A lone lysine stands among the hydrophobic, polar and acidic side chains of this binding site, a surface made mostly of strands on a DUF2188 domain-containing protein from Phenylobacterium. The binder is a nanobody. Every structure and every verdict on binding here comes from computation, not experiment.

Target sequence, possibly one domain of the protein: MSDSLPTSERSARYQLAFLTDEWEWEADLVAPGPDQARAAARQALLDLVRKEKPALACVTLLEGAVKVGVWDWVQEQAVWTPL

Starting nanobody: EVQLVESGGGLVQPGRSLTLSCAASGFAVDDSYNGWYRQAPGKQRELVAAISRYQIIYADSVKGRFTISRDNAKNSIYLQMNSLRPEDTALYYCAAYIPLLTKRYWGQGTQVTVSS

Here is the predicted structure of the unmutated complex.
């Protein structure tokens, strides 16, 4: 059972799961809906790639326990795969 | 339960070949991002090769000598290592990142030693 004390007026709950060839990391994502969350996940992948220039990178979008999909970095393009 | 079990390491002379194998259980390898990593004494673990549905990636130091592949029917990942050099000496790890679990898993490692 997770902690249930959120702030008021929250938008939909999302998380990003990052993977590179060296590490993995998760972060909360606040977005008003699924289209905006997917776009924000894509931008997070782009920001990760620019900053760290990893050999392998992807960002998984989660909504609660649901894995919505994955953005992969392939030959300098972000590619979406729904899950 | 997710498991990765490496095999195929050993002591070989420079110029020889080895094939490393990684038997996976608890997930399908075609649903994961698979990689071979290596760690030499006193050094950080580094990516050697990775394979996904979209691409295969090699470290510059192994391009043209090593080949990663996977066999979905045997649920296994392989690393063919040709023209081995003393600097390839390391503990080699199989790894899998499973998007549905948002987790990366590691094998125990298999030792490769290249020495005259």
């Amino acid at each position: 059972m997770s902690d249930s004390l959120p702030t008021s007026e929250r938008s939909a709950r999302y998380q990003l799961a990052f993977l590179t060839d060296e590490w993995e990391w998760e972060a909360d994502l606040v977005a008003p809906g699924p289209d905006q969350a997917r776009a924000a996940a894509r931008q997070a992948l782009l920001d990760l790639v620019r900053k760290e220039k990893p050999a392998l990178a992807c960002v998984t979008l989660l909504e609660g326990a649901v894995k919505v999909g994955v953005w992969d970095w392939v030959q300098e393009q972000a590619v979406w795969t729904p899950l | 339960e997710v498991q990765l079990v490496e095999s195929g390491g050993g002591l070989v002379q420079p110029g020889r070949s080895l094939t490393l194998s990684c038997a996976a259980s608890g997930f399908a390898v075609d649903d994961s991002y698979n990689g071979w990593y290596r760690q030499a004494p006193g050094k950080q673990r580094e990516l050697v090769a990775a394979i996904s549905r979209y691409q295969i990636i090699y470290a510059d130091s192994v391009k043209g000598r090593f080949t990663i592949s996977r066999d979905n029917a045997k649920n296994s990942i392989y690393l063919q290592m040709n023209s081995l050099r003393p600097e390839d000496t390391a503990l080699y790890y199989c790894a899998a990142y499973i998007p549905l679990l948002t987790k990366r898993y590691w094998g125990q490692g298999t030792q490769v030693t290249v020495s005259s």

Residues are numbered sequentially along each chain, not by an antibody scheme. At the start, the nanobody's CDR3 lies against that lysine, Lys67, and reaches the acidic target segment from Thr20 to Glu24. CDR1 and CDR2 cover the area around target Asp72 and Val74, while framework residues Tyr37 and Leu47 meet target Asp21. Each round changes the best nanobody so far, the incumbent, and is judged against it.

## Round 1: Tyr54Asn and Arg104Glu

Together, Tyr54Asn and Arg104Glu come out far behind in the prediction. Tyr54 rests on target Asp72, Val74 and Val79, while Arg104 hydrogen-bonds to the target backbone at Thr20, Asp21 and Trp23 and forms a salt bridge with Glu24. The variant cannot be placed reliably, but asparagine offers less packing surface, and glutamate would probably be repelled by the acidic segment.

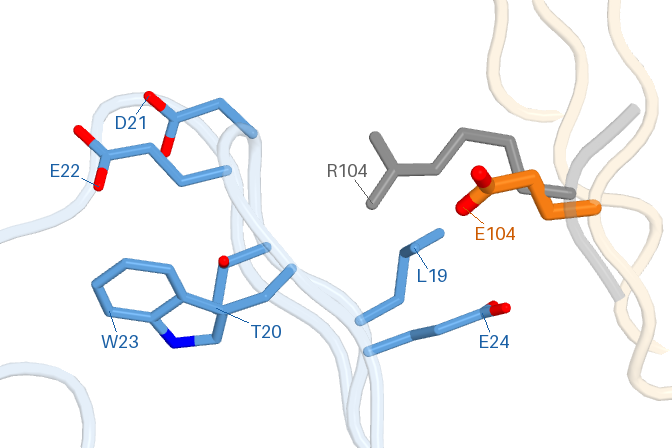
Arg104Glu, with the old side chain gray, the new one orange, and target residues Leu19 through Glu24 blue. Throughout, dashed lines are the polar contacts of just the one model drawn; the text counts only contacts that most of the models share.

## Round 2: Thr102Asp and Arg104Ser

Thr102Asp with Arg104Ser is computed to be strongly unfavorable. In the incumbent, Thr102 nestles among target Ala17, Thr60, Leu62 and Lys67. No dependable model of the new complex emerges. Aspartate may be costly to bury there, and serine is probably too short to replace arginine's bonds.

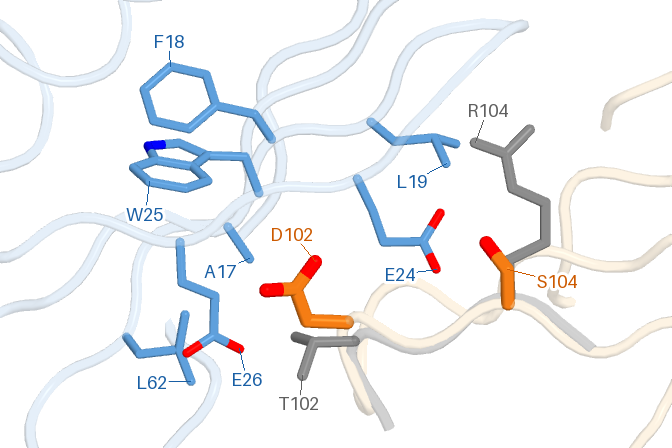
Arg104Ser and Thr102Asp laid onto the incumbent's pose, near target Ala17, Glu24, Glu26 and Leu62.

## Round 3: Tyr54Leu

Tyr54Leu is predicted to improve binding greatly, and the variant becomes the incumbent. This CDR2 leucine keeps tyrosine's contacts with target Asp72 and Val74 but gives up Val79 and a hydrogen bond to Thr81. Those losses do not explain the gain, though a compact aliphatic side chain may fit this valine-rich patch more comfortably than a ring. A hydrogen bond is not always worth keeping.

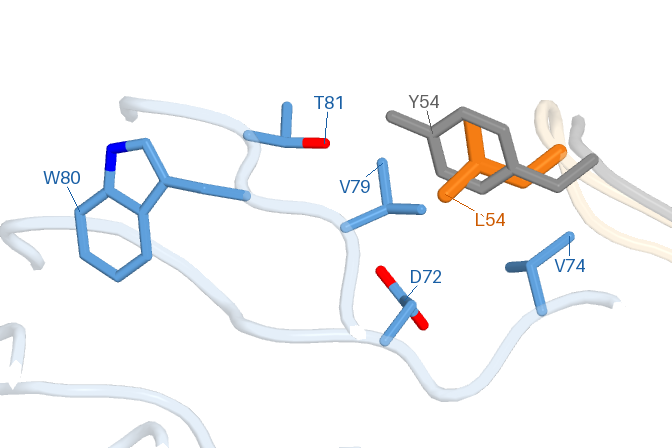
Tyr54Leu beside target Asp72, Val74, Val79 and Thr81.

## Round 4: Leu54Phe and Leu100Val

The prediction puts Leu54Phe with Leu100Val far behind. Phe54 retains target Asp72 and Val74 and adds Val79. In CDR3, Leu100 lies against target Lys67 and hydrogen-bonds to it through its own backbone, whereas Val100 only grazes it. The shorter, branched valine may loosen the loop, or the returning ring may fit poorly; the pair cannot separate these causes.

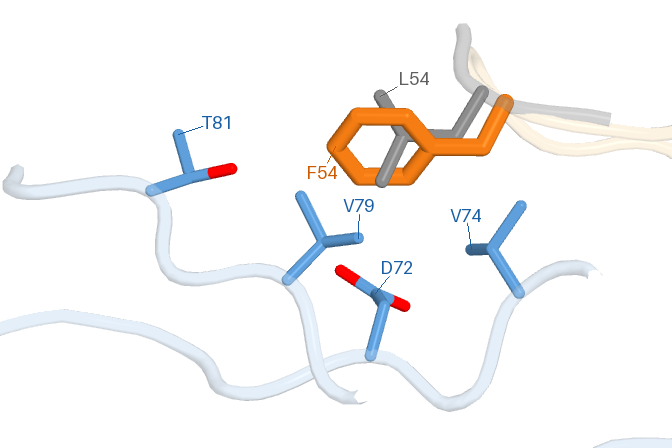
Leu54Phe with target Asp72, Val74, Val79 and Thr81.

## Round 5: Tyr97Phe and Arg104Trp

Combining Tyr97Phe and Arg104Trp is predicted to impair binding severely. Tyr97, in CDR3, sits on target Leu19, and Arg104 holds the acidic segment. The variant's placement is uncertain, so its contacts are unknown. Phenylalanine removes only a hydroxyl, while tryptophan sacrifices arginine's charge and most of its hydrogen-bond donors, plausibly the greater disruption.

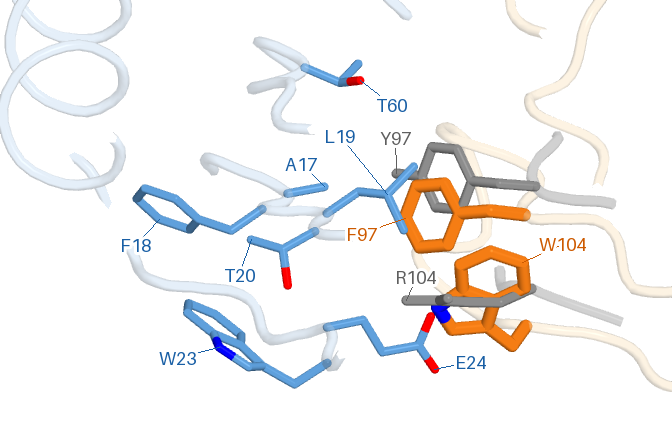
Arg104Trp and Tyr97Phe near target Leu19, Thr20, Trp23 and Glu24.

## Round 6: Arg53Leu and Tyr97Trp

Arg53Leu plus Tyr97Trp comes out behind in the prediction. Leu53, in CDR2, settles against target Thr81, which arginine hardly reaches. Trp97 spreads beyond target Leu19 onto Ala17, Phe18 and Glu24, and binder Leu54 picks up target Val79. The added contacts do not account for the result, a reminder that touching more of a target need not mean fitting it better.

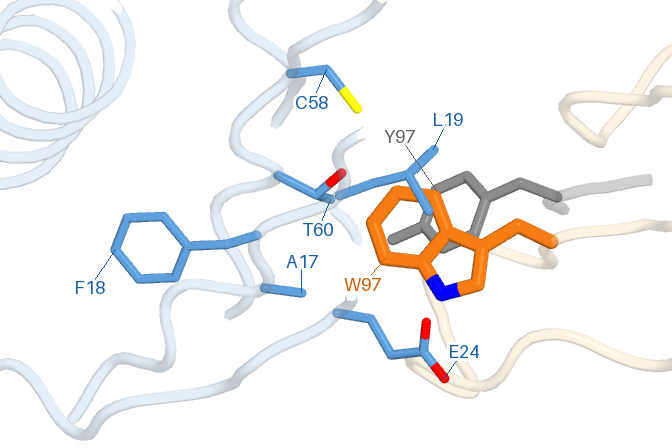
Tyr97Trp with target Ala17, Phe18, Leu19 and Glu24.

## Round 7: Asn34Val and Pro99Phe

Asn34Val with Pro99Phe is computed to be favorable, and both join Leu54 in the incumbent. Where Pro99 in CDR3 only skims the target, phenylalanine lies on its hydrophobic Val70 and Leu83. Binder Leu100 also gains target Leu83, binder Tyr33 gains Leu56, and binder Thr102 trades Leu62 for Thr60. Position 34 in CDR1 has no lasting target contact before or after. The ring is the visible explanation, but valine could help indirectly.

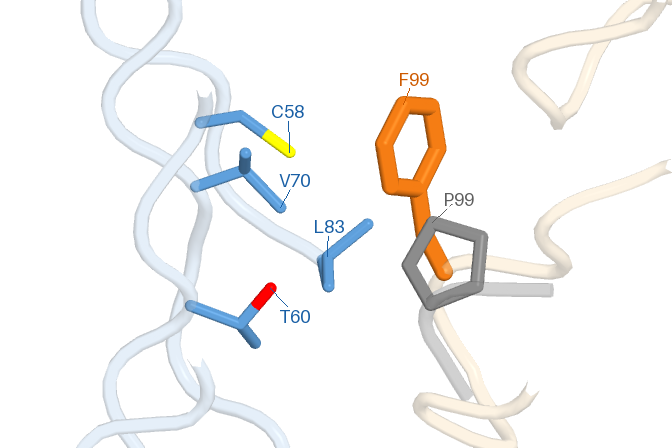
Pro99Phe among target Cys58, Thr60, Val70 and Leu83.

## Round 8: Tyr97Arg and Thr102Ala

With Tyr97Arg and Thr102Ala, the design falls far behind in the prediction. The changes remove the ring on target Leu19 and trim the side chain that meets target Ala17, Thr60 and Lys67. There is no trustworthy pose to inspect, but a charge beside leucine and an underfilled space at position 102 could both contribute.

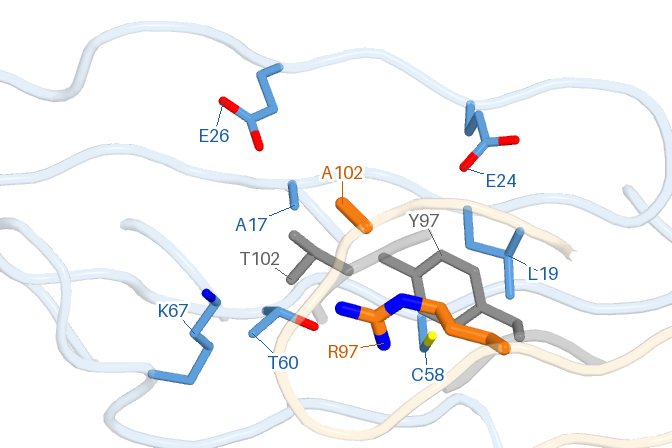
Thr102Ala and Tyr97Arg laid onto the incumbent's pose, near target Ala17, Leu19, Thr60 and Lys67.

## Round 9: Tyr97Arg and Phe99Leu

Pairing Tyr97Arg with Phe99Leu is computed to be highly unfavorable. Arg97 keeps target Leu19 and adds a hydrogen bond to the backbone of Phe18. Leu99, however, leaves target Val70 and Leu83 for Lys67, and its neighbor Leu100 loses both its bond to Lys67 and its contact with Leu83. The new hydrogen bond apparently cannot make up for a loosened CDR3.

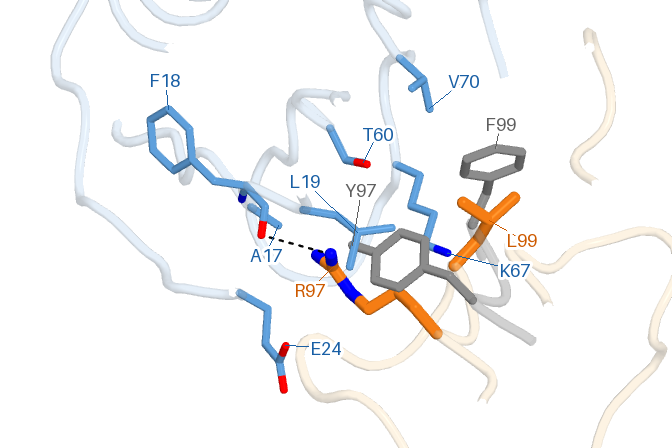
Tyr97Arg and Phe99Leu with target Phe18, Leu19, Lys67 and Val70.

## Round 10: Leu54His and Phe99Glu

Leu54His and Phe99Glu together are predicted to impair binding. His54 keeps leucine's contacts and hydrogen-bonds to target Thr81, as tyrosine does at the start. Glu99 exchanges target Val70 and Leu83 for a salt bridge with Lys67, while binder Leu100 loses its backbone bond to that lysine. Polar groups must shed water to pair up, so these new bonds may repay less than the lost packing.

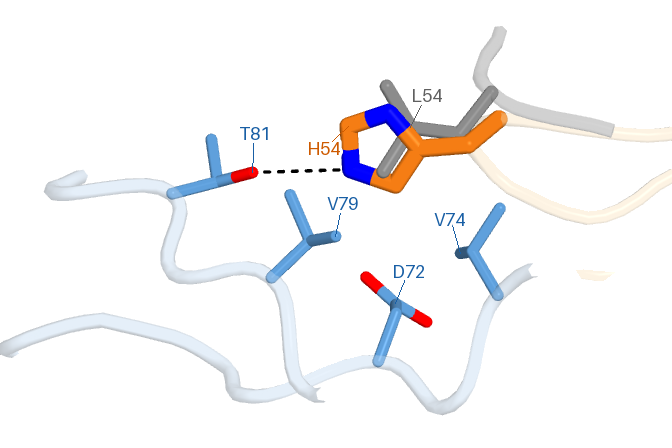
Leu54His beside target Asp72, Val74, Val79 and Thr81.

## Round 11: Tyr33Leu and Ile57Glu

The variant carrying Tyr33Leu and Ile57Glu comes out far behind in the prediction. Tyr33, in CDR1, leans on target Leu56 and Asp72 and hydrogen-bonds to the aspartate; leucine cannot make that bond and merely brushes target Leu19 and Leu56. In CDR2, Glu57 keeps target Leu56 but loses Ala55. Both the missing tyrosine and a charge against a nonpolar surface are plausible costs.

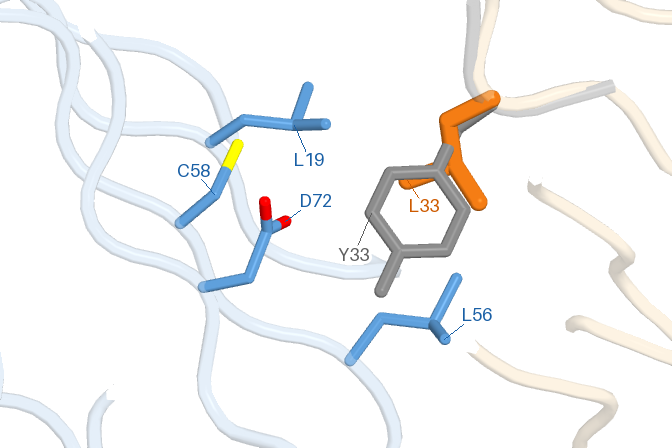
Tyr33Leu among target Leu19, Leu56, Cys58 and Asp72.

## Round 12: Gln55Phe and Thr102Tyr

A large loss of binding is predicted for Gln55Phe with Thr102Tyr. Gln55, in CDR2, hydrogen-bonds to the backbone of target Trp73 and touches Val74, and a phenylalanine side chain has no way to form such a bond. Tyrosine may also be too bulky for threonine's place between target Ala17, Thr60 and Lys67. Both ideas remain tentative, since the variant finds no convincing position.

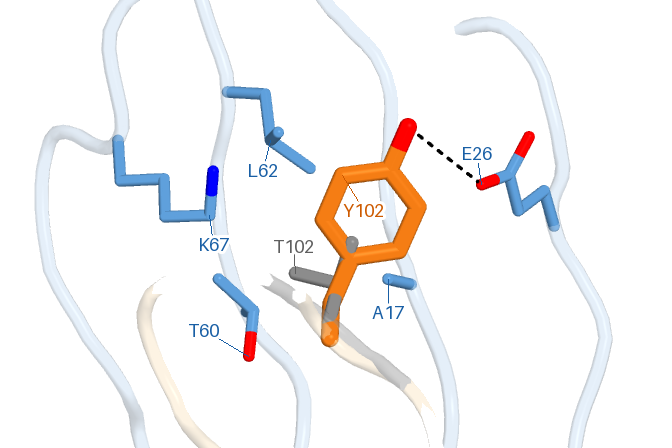
Thr102Tyr near target Ala17, Glu26, Thr60, Leu62 and Lys67.

## Round 13: Ala28Thr and Ile98Pro

Ala28Thr with Ile98Pro comes out ahead in the prediction, and both are carried forward. Neither position, in CDR1 and CDR3 respectively, touches the target consistently before or after, so direct contacts offer no explanation. Elsewhere, binder Tyr33 gains packing against target Leu19, and binder Tyr37 against Asp21. Proline restricts the backbone and might steady the loop beside Phe99, though Thr28 could matter too.

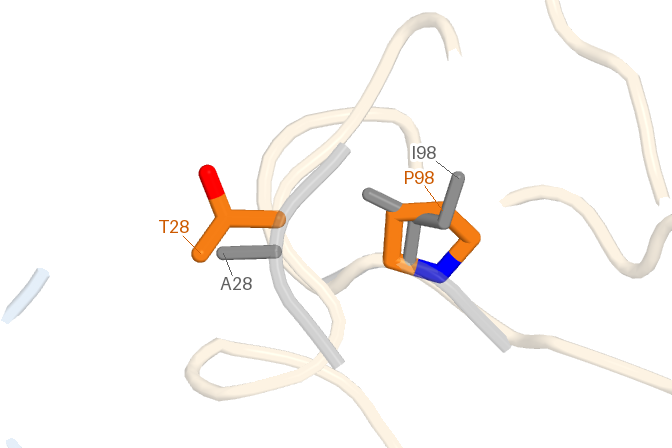
Ala28Thr and Ile98Pro, with no target residue near enough to draw.

## Round 14: Phe99Leu

On its own, Phe99Leu is computed to be strongly unfavorable. Leucine still touches target Leu83 but no longer reaches Val70, and binder Leu100 loses its own contact with Leu83. This round isolates position 99 and suggests that hydrophobic character is not enough: the broad ring seems necessary to span both target side chains.

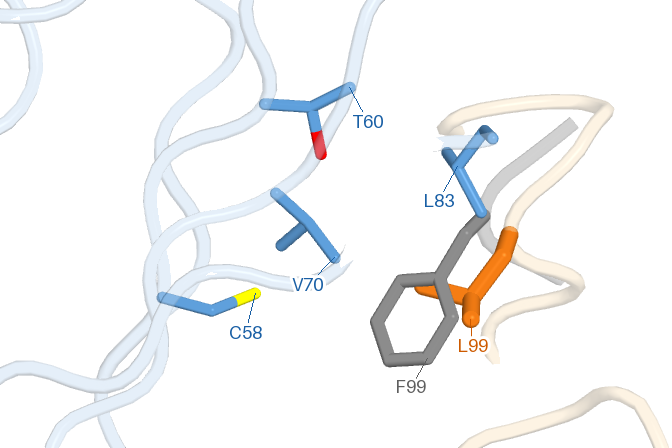
Phe99Leu among target Cys58, Thr60, Val70 and Leu83.

## Round 15: Phe99Leu and Arg104Val

Phe99Leu combined with Arg104Val is predicted to impair binding sharply. Leu99 makes only glancing contact with target Lys67 and Leu83. Val104 keeps a bond from its own backbone to target Glu24 but loses the salt bridge and the bonds to Thr20, Asp21 and Trp23. Because Phe99Leu alone already carries a large predicted penalty, valine's share is unknown.

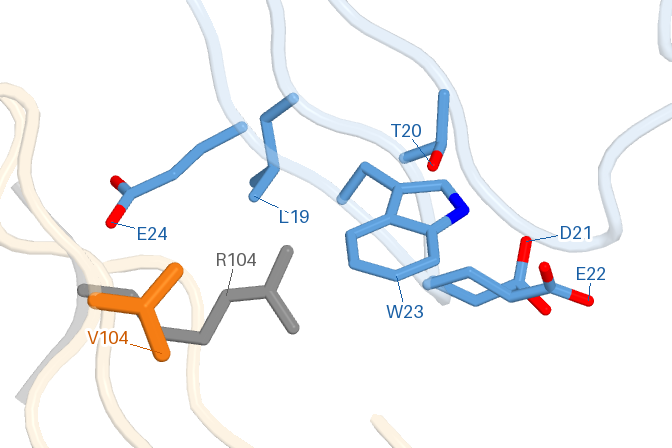
Arg104Val beside the target segment from Leu19 to Glu24.

## Round 16: Tyr97Phe and Phe99Pro

Tyr97Phe and Phe99Pro leave the design far behind in the prediction. Phe97 stays on target Leu19 and adds Glu24. Pro99 gives up target Val70 and Leu83 and bonds through its backbone to Lys67, as binder Leu100 loses that same bond. The missing ring at position 99 is a likely cause, although the hydroxyl of Tyr97 may also count.

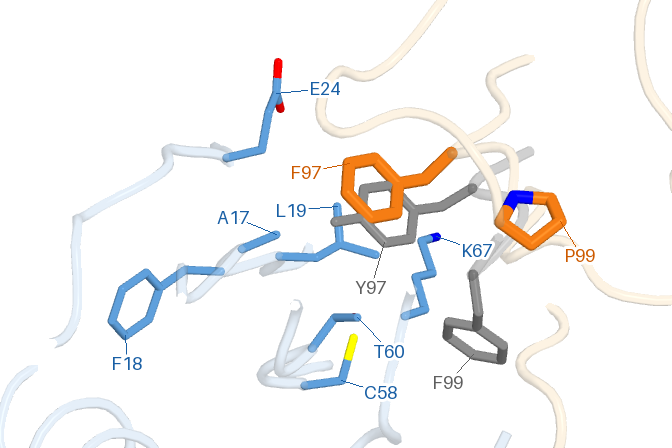
Tyr97Phe and Phe99Pro with target Leu19, Glu24, Thr60 and Lys67.

## Round 17: Phe99Asp

The single change Phe99Asp is computed to be very unfavorable. Aspartate forms a salt bridge with target Lys67 but abandons Val70 and Leu83, and binder Leu100 again loses its backbone bond to the lysine. As with glutamate, pairing with the nearby charge appears a poor exchange for covering the hydrophobic patch.

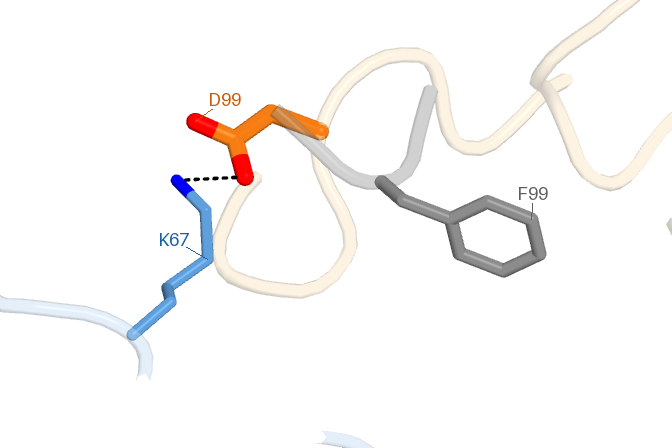
Phe99Asp and target Lys67, with the incumbent laid onto the variant's pose.

## The best design

The overall best is the incumbent from round 13, which comes out far ahead of the start in the prediction and has a confidently modelled interface. It carries Ala28Thr, Asn34Val, Tyr54Leu, Ile98Pro and Pro99Phe.

Final nanobody: EVQLVESGGGLVQPGRSLTLSCAASGFTVDDSYVGWYRQAPGKQRELVAAISRLQIIYADSVKGRFTISRDNAKNSIYLQMNSLRPEDTALYYCAAYPFLLTKRYWGQGTQVTVSS

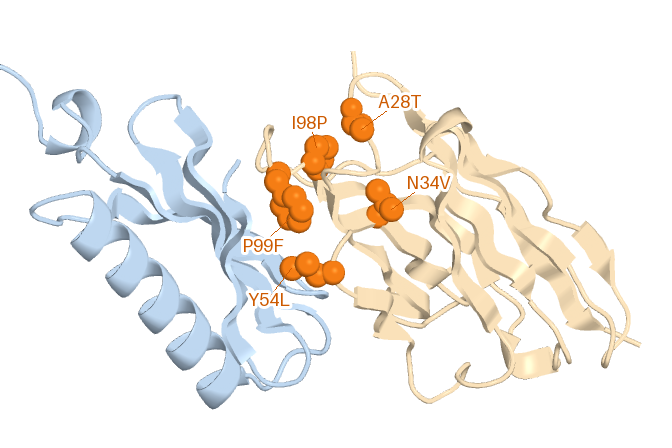
The final complex, with the target pale blue, the nanobody pale orange, and side chains that differ from the start as orange spheres.

## What this target wants from a binder

The predictions favor hydrophobic side chains matched in shape to each patch. Single changes give the clearest evidence: leucine is preferred to tyrosine at binder position 54, by target Val74 and Val79, while phenylalanine is preferred to leucine or aspartate at position 99, across target Val70 and Leu83. Val34, Thr28 and Pro98 arrive in favorable pairs, so their individual worth is unresolved.

The favored designs also keep Arg104 to bond with the target's acidic segment, Tyr33 to bond with target Asp72, and Gln55 to reach the backbone of target Trp73. Tyr97 covers target Leu19, nonpolar Ile57 meets target Leu56, Leu100 offers its backbone to target Lys67, and the small Thr102 fits beside that lysine. These positions are changed only in pairs, which makes the case for each less direct.

The predictions argue against trading this packing for a salt bridge to Lys67, seeking a hydrogen bond to target Thr81 from position 54, or adding bulk simply to touch more of the target.